A minibinder against a polymerase nucleotidyl transferase domain-containing protein

A methionine sits among the leucines, valines and aspartates of this site on a polymerase nucleotidyl transferase domain-containing protein from Alphaproteobacteria.

The target sequence, possibly a single domain: MTSRLAPVLDELRRAAPDLQRRGIVHAGVFGSVARGDERPDSDIDIVIEYDVERIGDILDLVTVADAIGGMVRRRLPGSRVDVADACMLRPPVRAAVQRDAVYAF

The starting minibinder: MKFYIFKGLSEEDTVIANLVVNSVKLTQPDASKEEIAEIAMKKLTYYLDDETIEKFKKSFLEN

In silico complex, binder last:
Amino acid sequence: MTSRLAPVLDELRRAAPDLQRRGIVHAGVFGSVARGDERPDSDIDIVIEYDVERIGDILDLVTVADAIGGMVRRRLPGSRVDVADACMLRPPVRAAVQRDAVYAF
Amino acid sequence: MKFYIFKGLSEEDTVIANLVVNSVKLTQPDASKEEIAEIAMKKLTYYLDDETIEKFKKSFLEN
Repeated sequence: MTSRLAPVLDELRRAAPDLQRRGIVHAGVFGSVARGDERPDSDIDIVIEYDVERIGDILDLVTVADAIGGMVRRRLPGSRVDVADACMLRPPVRAAVQRDAVYAF
Repeated sequence: MKFYIFKGLSEEDTVIANLVVNSVKLTQPDASKEEIAEIAMKKLTYYLDDETIEKFKKSFLEN
């Protein structure tokens, strides 16, 4: 079984200039994929941080988050991809991200 | 967009649940109420504990 971490990071890094222009400041992988203990059916967990001043409105944020999920699913067909907003994470999840996340940018 | 009141949720948790529900409605406009709830509950696991999510589900489906 080959880790999905590198392909996901590559995809996020390739998209970084566009995502940053659209208000995404940081994007990374967390969860089992980032830890290296993933199973083939594990979700791909992505965390994003955005700049409130650069995001036009809530529709823009939702649209960008959806696009991130789509590009990763296109790169790794059949994967379930979840994109989480860093600023709303409940404490155990925030701690896990702080501990484990591998950022593309 | 619609702002829902969820029985048993704090104001902060209600705001989070509304953000997630409306996000699902925007990205999946043809989803049924039950489908919206299922998708929202999965996303809410990052933000709310299980007990709060169950209260959200009950209140959302009851309207």

Every structure and binding outcome here is computed rather than measured.

That methionine, target M88, lies against binder I16 and Y47. From I16, the binder's first helix continues along a target helix, with L19, S23, L26 and T27 meeting target I58, V62, L59 and D66, respectively. Its second helix brings T45, Y46 and Y47 to the target's strands and the loop bearing L89 and R90. Each step mutates the parent sequence, meaning the best design so far.

Step 1. S23Q lengthens a first-helix serine that rests on target V62. Given this mutation, the model expects improved binding, and Q23 is carried forward. The glutamine hydrogen-bonds to the backbone of target V83, probably because it can reach a strand that serine cannot. The surroundings shift too: binder M1 settles on target L59 and V62, and binder F3 on I58, while binder T27 and Y46 lose their packing on D66 and D82, respectively.

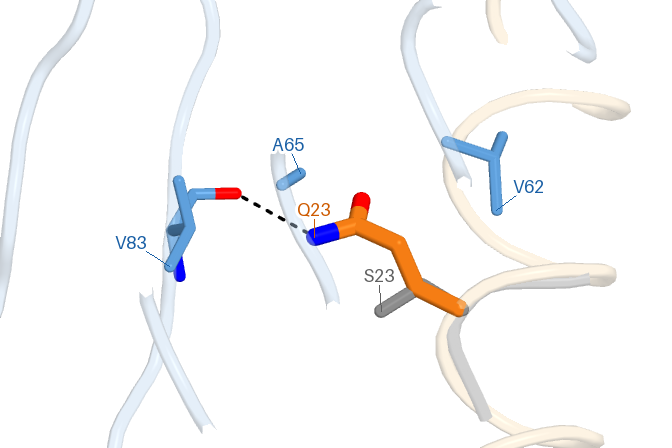
S23Q, with the old binder laid onto the new pose, the old side chain in gray, the new in orange, and target V62, A65 and V83 in blue. Dashes in these pictures mark polar contacts in a single prediction; the discussion ignores those that don't recur across predictions.

Step 2. Y46K replaces a second-helix tyrosine that lies against target F30 and V93 and shares a main-chain hydrogen bond with R90. The predicted result is a large gain over the parent sequence, and K46 is kept. Lysine preserves those contacts and adds salt bridges to target D45 and D82, while binder Q23 picks up A65. Either the complementary charge or the slimmer, more flexible side chain could be responsible.

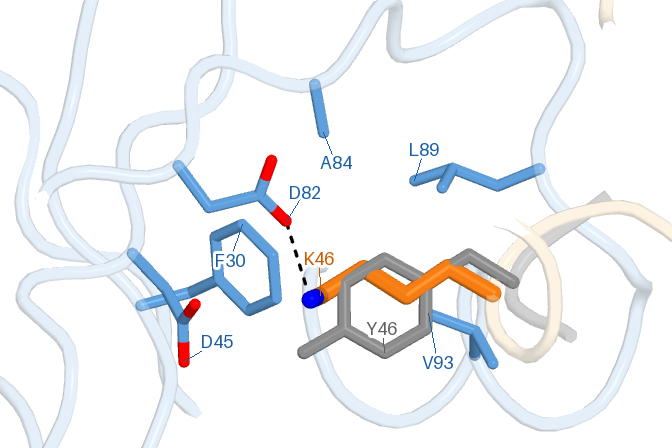
Y46K among target F30, D45, D82 and V93.

Step 3. F3L alters a residue in the binder's N-terminal loop that leans on target I58. It makes for a worse binder in the prediction, so F3 stays. The leucine contacts target L59 instead, as does binder N22, which suggests that covering L59 does not make up for taking the ring off I58.

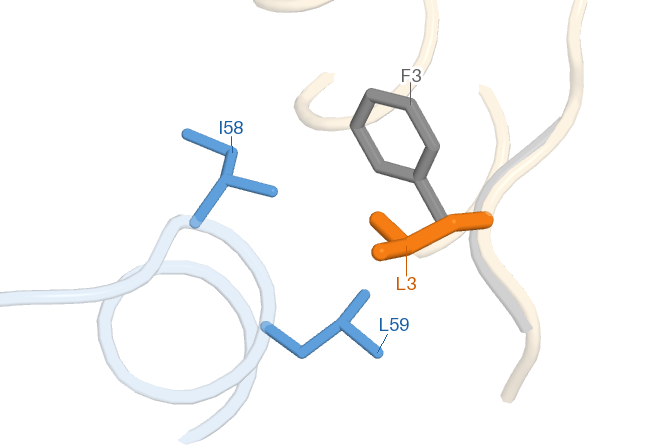
F3L beside target I58 and L59.

Step 4. K46M removes the charge that pairs with target D45 and D82, from a side chain that also touches F30 and V93. The variant is predicted to bind about equally well, and lysine remains. Methionine lies against target L89 and V93 and keeps the main-chain bond to R90. The salt bridges therefore look dispensable, and the advantage over tyrosine may lie in a long, flexible chain.

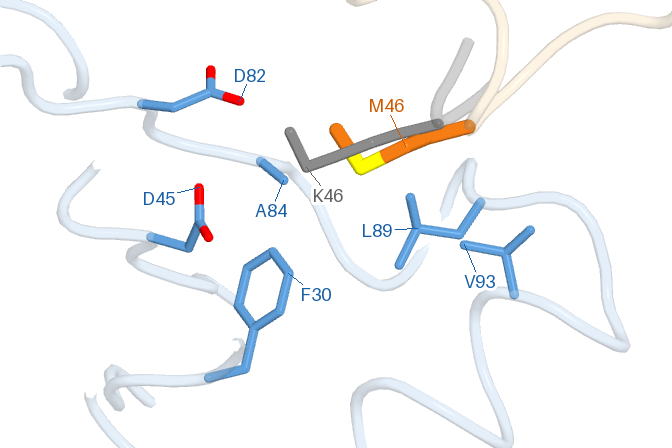
K46M with target F30, D45, D82, L89 and V93.

Step 5. Q23K puts a charge on the residue that touches target A65 and bonds to the V83 backbone. The modelled hold on the target becomes far looser, and the mutation is dropped. No reliable bound arrangement emerges, so there are no new contacts to read. Plausibly lysine cannot mimic the amide's hydrogen bonding and is costly to bury here.

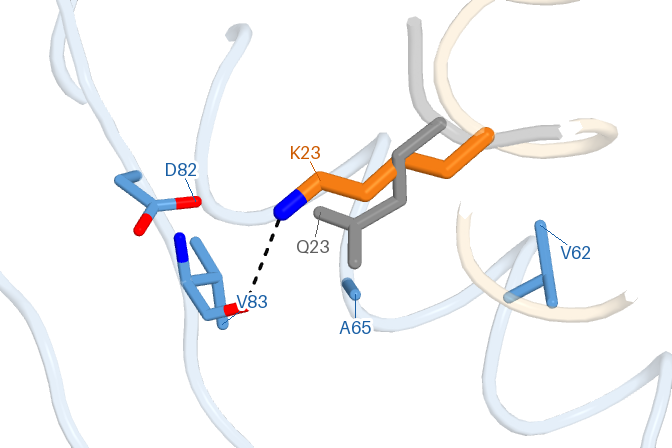
Q23K near target V62, A65, D82 and V83.

Step 6. K43M changes a second-helix lysine that lies against target D82 and forms a salt bridge with it. The model expects greatly diminished binding, so K43 is retained. The binder cannot be placed with confidence. Charge appears to matter much more here than at position 46, where the same exchange is tolerated.

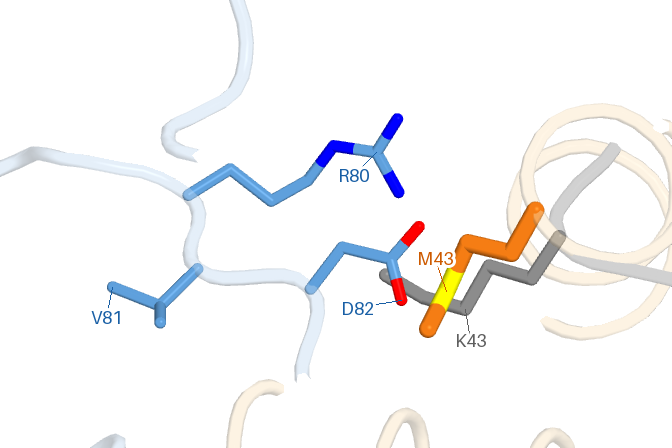
K43M next to target R80, V81 and D82.

Step 7. M1Q swaps the binder's first residue, which covers target L59 and V62, for a polar one of similar length. The computed result is a loss relative to the parent sequence, which stands. Glutamine keeps both contacts and adds a hydrogen bond to target T63, but that bond may not repay the cost of setting an amide against nonpolar side chains.

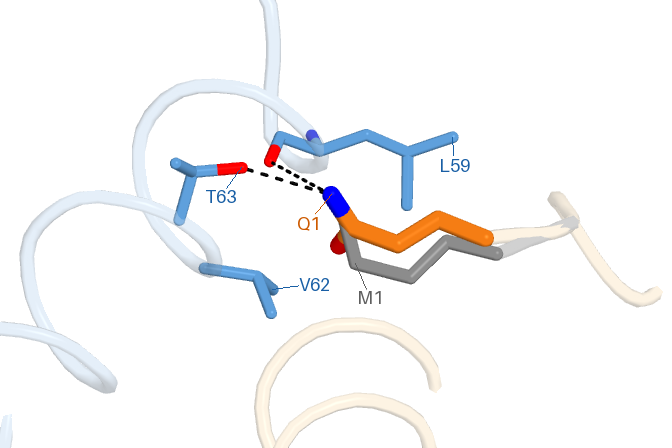
M1Q against target L59, V62 and T63.

Step 8. M1H puts an imidazole ring in place of the same methionine on target L59 and V62. This makes for a far worse predicted binder and is discarded. The model finds no convincing way to seat it. A rigid, polar ring may suit this patch poorly, though the size of the effect is unexplained.

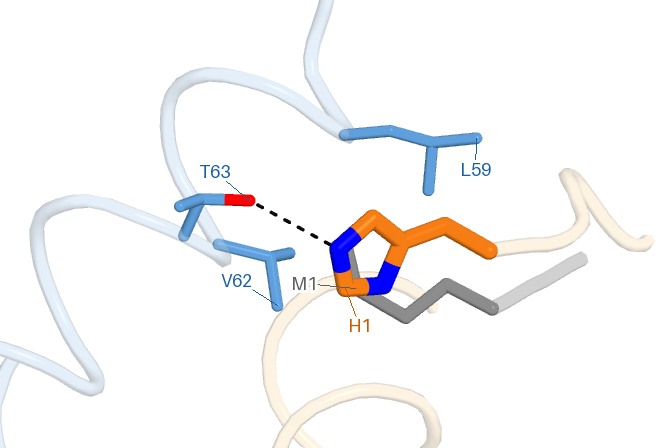
M1H with target L59, V62 and T63.

Step 9. N18M replaces a first-helix asparagine that only grazes target I58 and V62. The variant is expected to bind much worse, and N18 stays. Its position on the target is uncertain, and the asparagine's faint contacts do not account for such a loss.

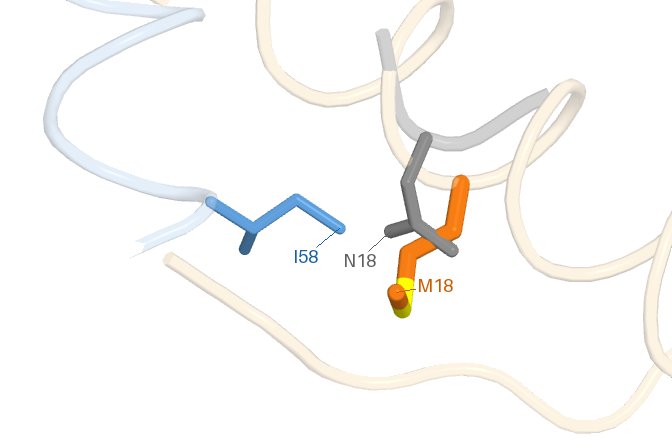
N18M near target I58.

Step 10. L19D introduces an acid where a first-helix leucine nestles against target I58 and L61. It leaves the predicted hold far looser and is not kept. No trustworthy complex results, as one might expect when a carboxylate must give up its water to face hydrocarbon.

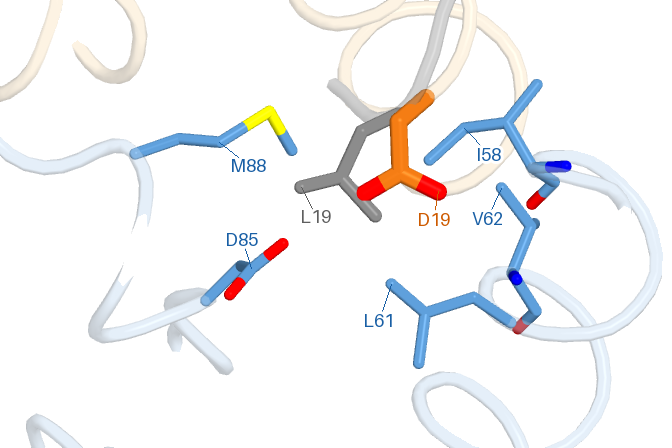
L19D, with the variant laid onto the earlier design's pose, among target I58, L61, V62, D85 and M88.

Step 11. L19F exchanges that same leucine on target I58 and L61 for an aromatic residue. The model expects improved binding, and F19 joins the parent sequence. The ring keeps both contacts and extends to target A65, A84, D85 and M88, while binder N22 gains L59. It seems to fill a space between the target's helix and strand that leucine only partly occupies.

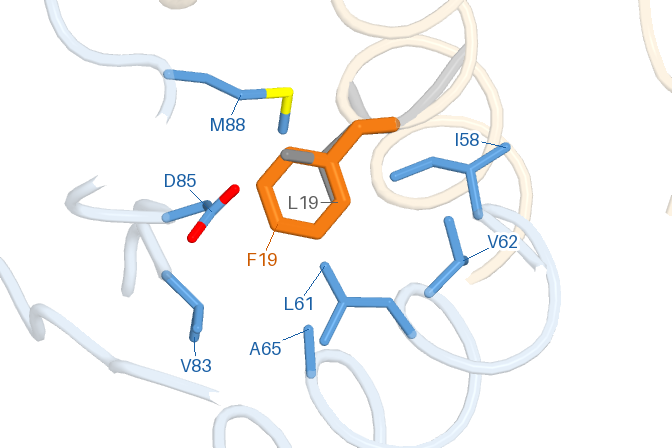
L19F surrounded by target I58, L61, A65, D85 and M88.

Step 12. M1I trades the methionine on target L59 and V62 for a branched hydrophobic residue. The prediction is a loss against the parent sequence, so M1 remains. Isoleucine merely brushes target L59, V62 and T63, and binder K46 slips off F30. Hydrophobicity alone is apparently insufficient, perhaps because branching near the backbone hinders a close approach.

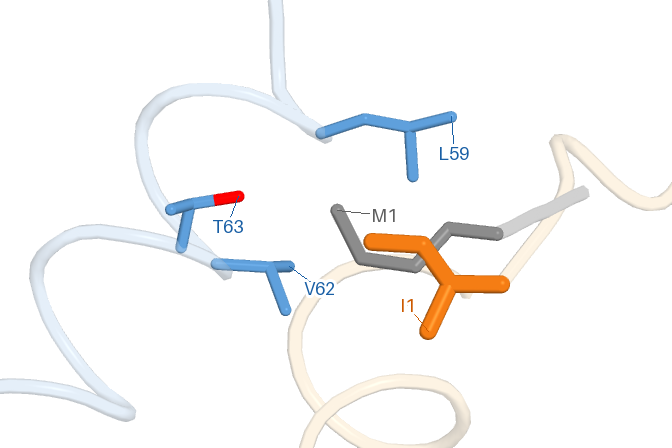
M1I beside target L59, V62 and T63.

Step 13. M1S cuts the side chain lying across target L59 and V62 down to a small polar one. As modelled, it makes for an essentially unchanged binder and is not adopted. Serine touches only L59, and binder K46 again leaves target F30. Methionine's bulk thus seems unnecessary: a small residue may simply avoid the penalties that glutamine, histidine and isoleucine incur.

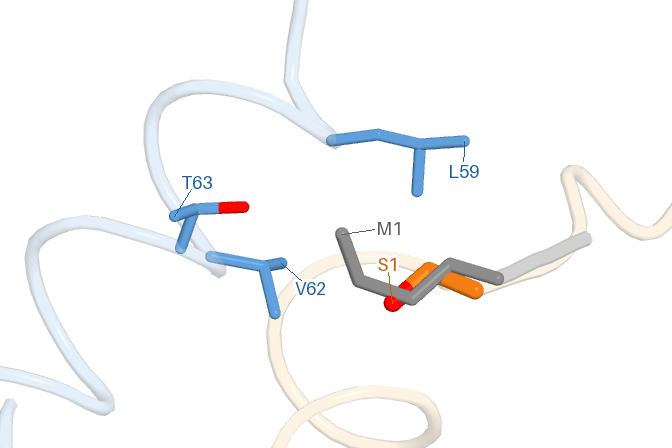
M1S facing target L59, V62 and T63.

Step 14. T27S removes a methyl group from a first-helix residue in glancing contact with target D66 and R73. The variant is predicted to bind about equally, and T27 stays. Serine is just as peripheral, which probably explains the indifference, and added packing of binder K43 on target D82 brings no evident benefit.

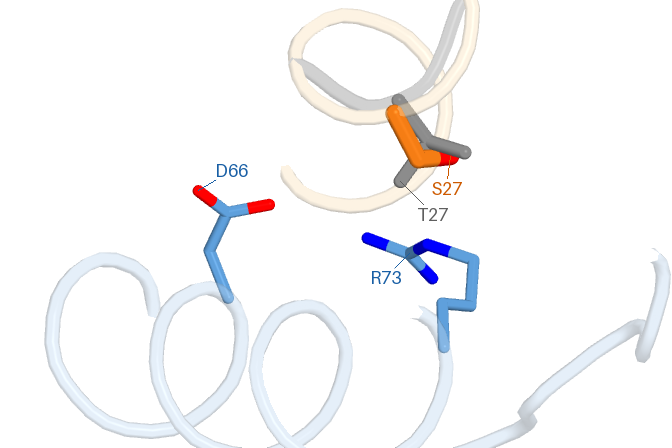
T27S near target D66 and R73.

Step 15. F19Q puts an amide in place of the ring that spans target I58, L61, A65, A84, D85 and M88. The computed hold is far looser, so F19 is retained. The model cannot settle on a binding mode. Together with L19D, this suggests that the pocket needs a substantial nonpolar surface, and that even an uncharged amide is too polar.

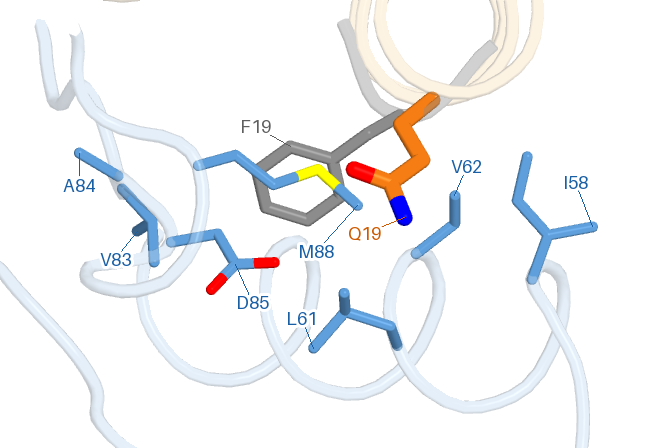
F19Q among target I58, L61, A84, D85 and M88.

Step 16. N22Y enlarges a first-helix asparagine that sits on target L59 and V62. The model expects diminished binding, and the mutation is set aside. Tyrosine touches the same residues and binder L26 gains V62, but binder M1, F3 and F19 lose target V62, I58 and A84, respectively. The ring probably crowds its neighbours out of position.

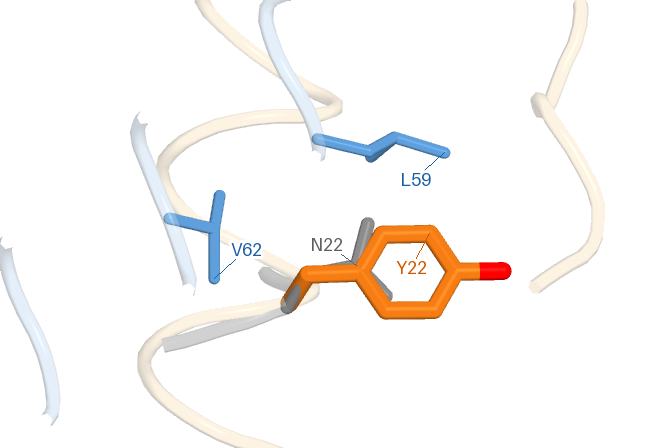
N22Y against target L59 and V62.

Step 17. F19Y adds a hydroxyl to the ring lodged between target I58, L61 and A65 on one side and A84, D85 and M88 on the other. The predicted result is parity with the parent sequence, which keeps F19. Tyrosine retains that packing except at A84 and hydrogen-bonds to the target V83 backbone, while binder Q23 loses its own bond there. One interaction appears to be traded for another.

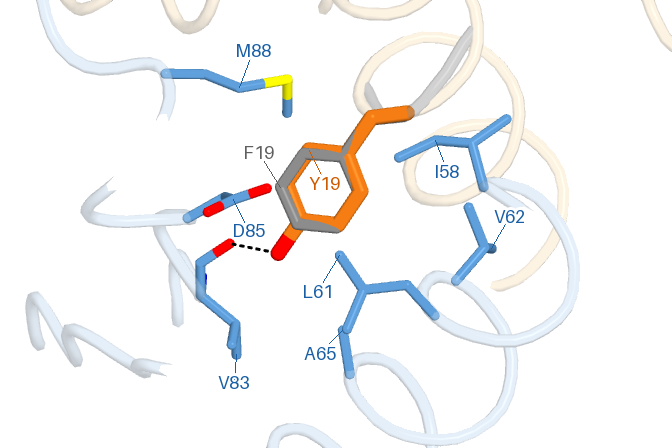
F19Y with target I58, L61, A65, V83, D85 and M88.

The best design overall is S23Q+Y46K+L19F, which has a confidently modelled interface and is predicted to bind far better than the starting minibinder.

Its sequence: MKFYIFKGLSEEDTVIANFVVNQVKLTQPDASKEEIAEIAMKKLTKYLDDETIEKFKKSFLEN

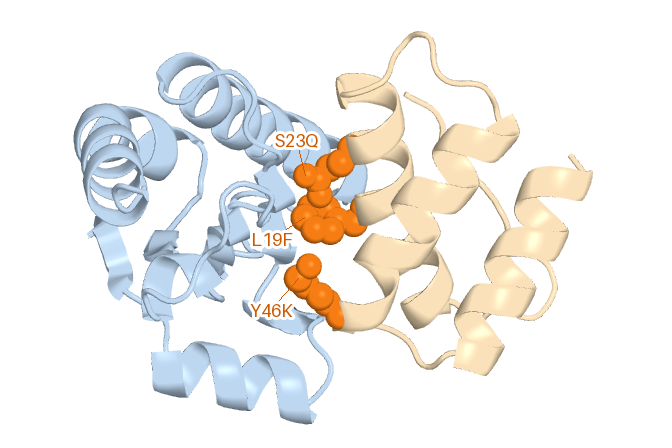
The whole final complex, with the target in pale blue, the binder in pale orange and the side chains of S23Q+Y46K+L19F as orange spheres.

On the binder's first helix, the predictions favor an aromatic ring at position 19, phenylalanine or tyrosine, in the pocket lined by target I58, L61, A65 and M88. A turn away, they favor glutamine at 23, within reach of the target V83 backbone. On the second helix, they favor lysine at 43 opposite target D82, and a long, flexible side chain at 46, either lysine or methionine. Binder I16 and Y47 cover target M88, and binder T45 and Y47 hydrogen-bond to target R90 and D85, though no mutation tests these positions.

Along target I58, L59 and V62, the predictions favor keeping binder F3, N18 and N22, with methionine or serine at position 1. The changes to avoid in the binder, as modelled, are an acid or amide at 19, lysine at 23, methionine at 18 or 43, leucine at 3, a bulky ring at 22, and glutamine, histidine or isoleucine at the N-terminus.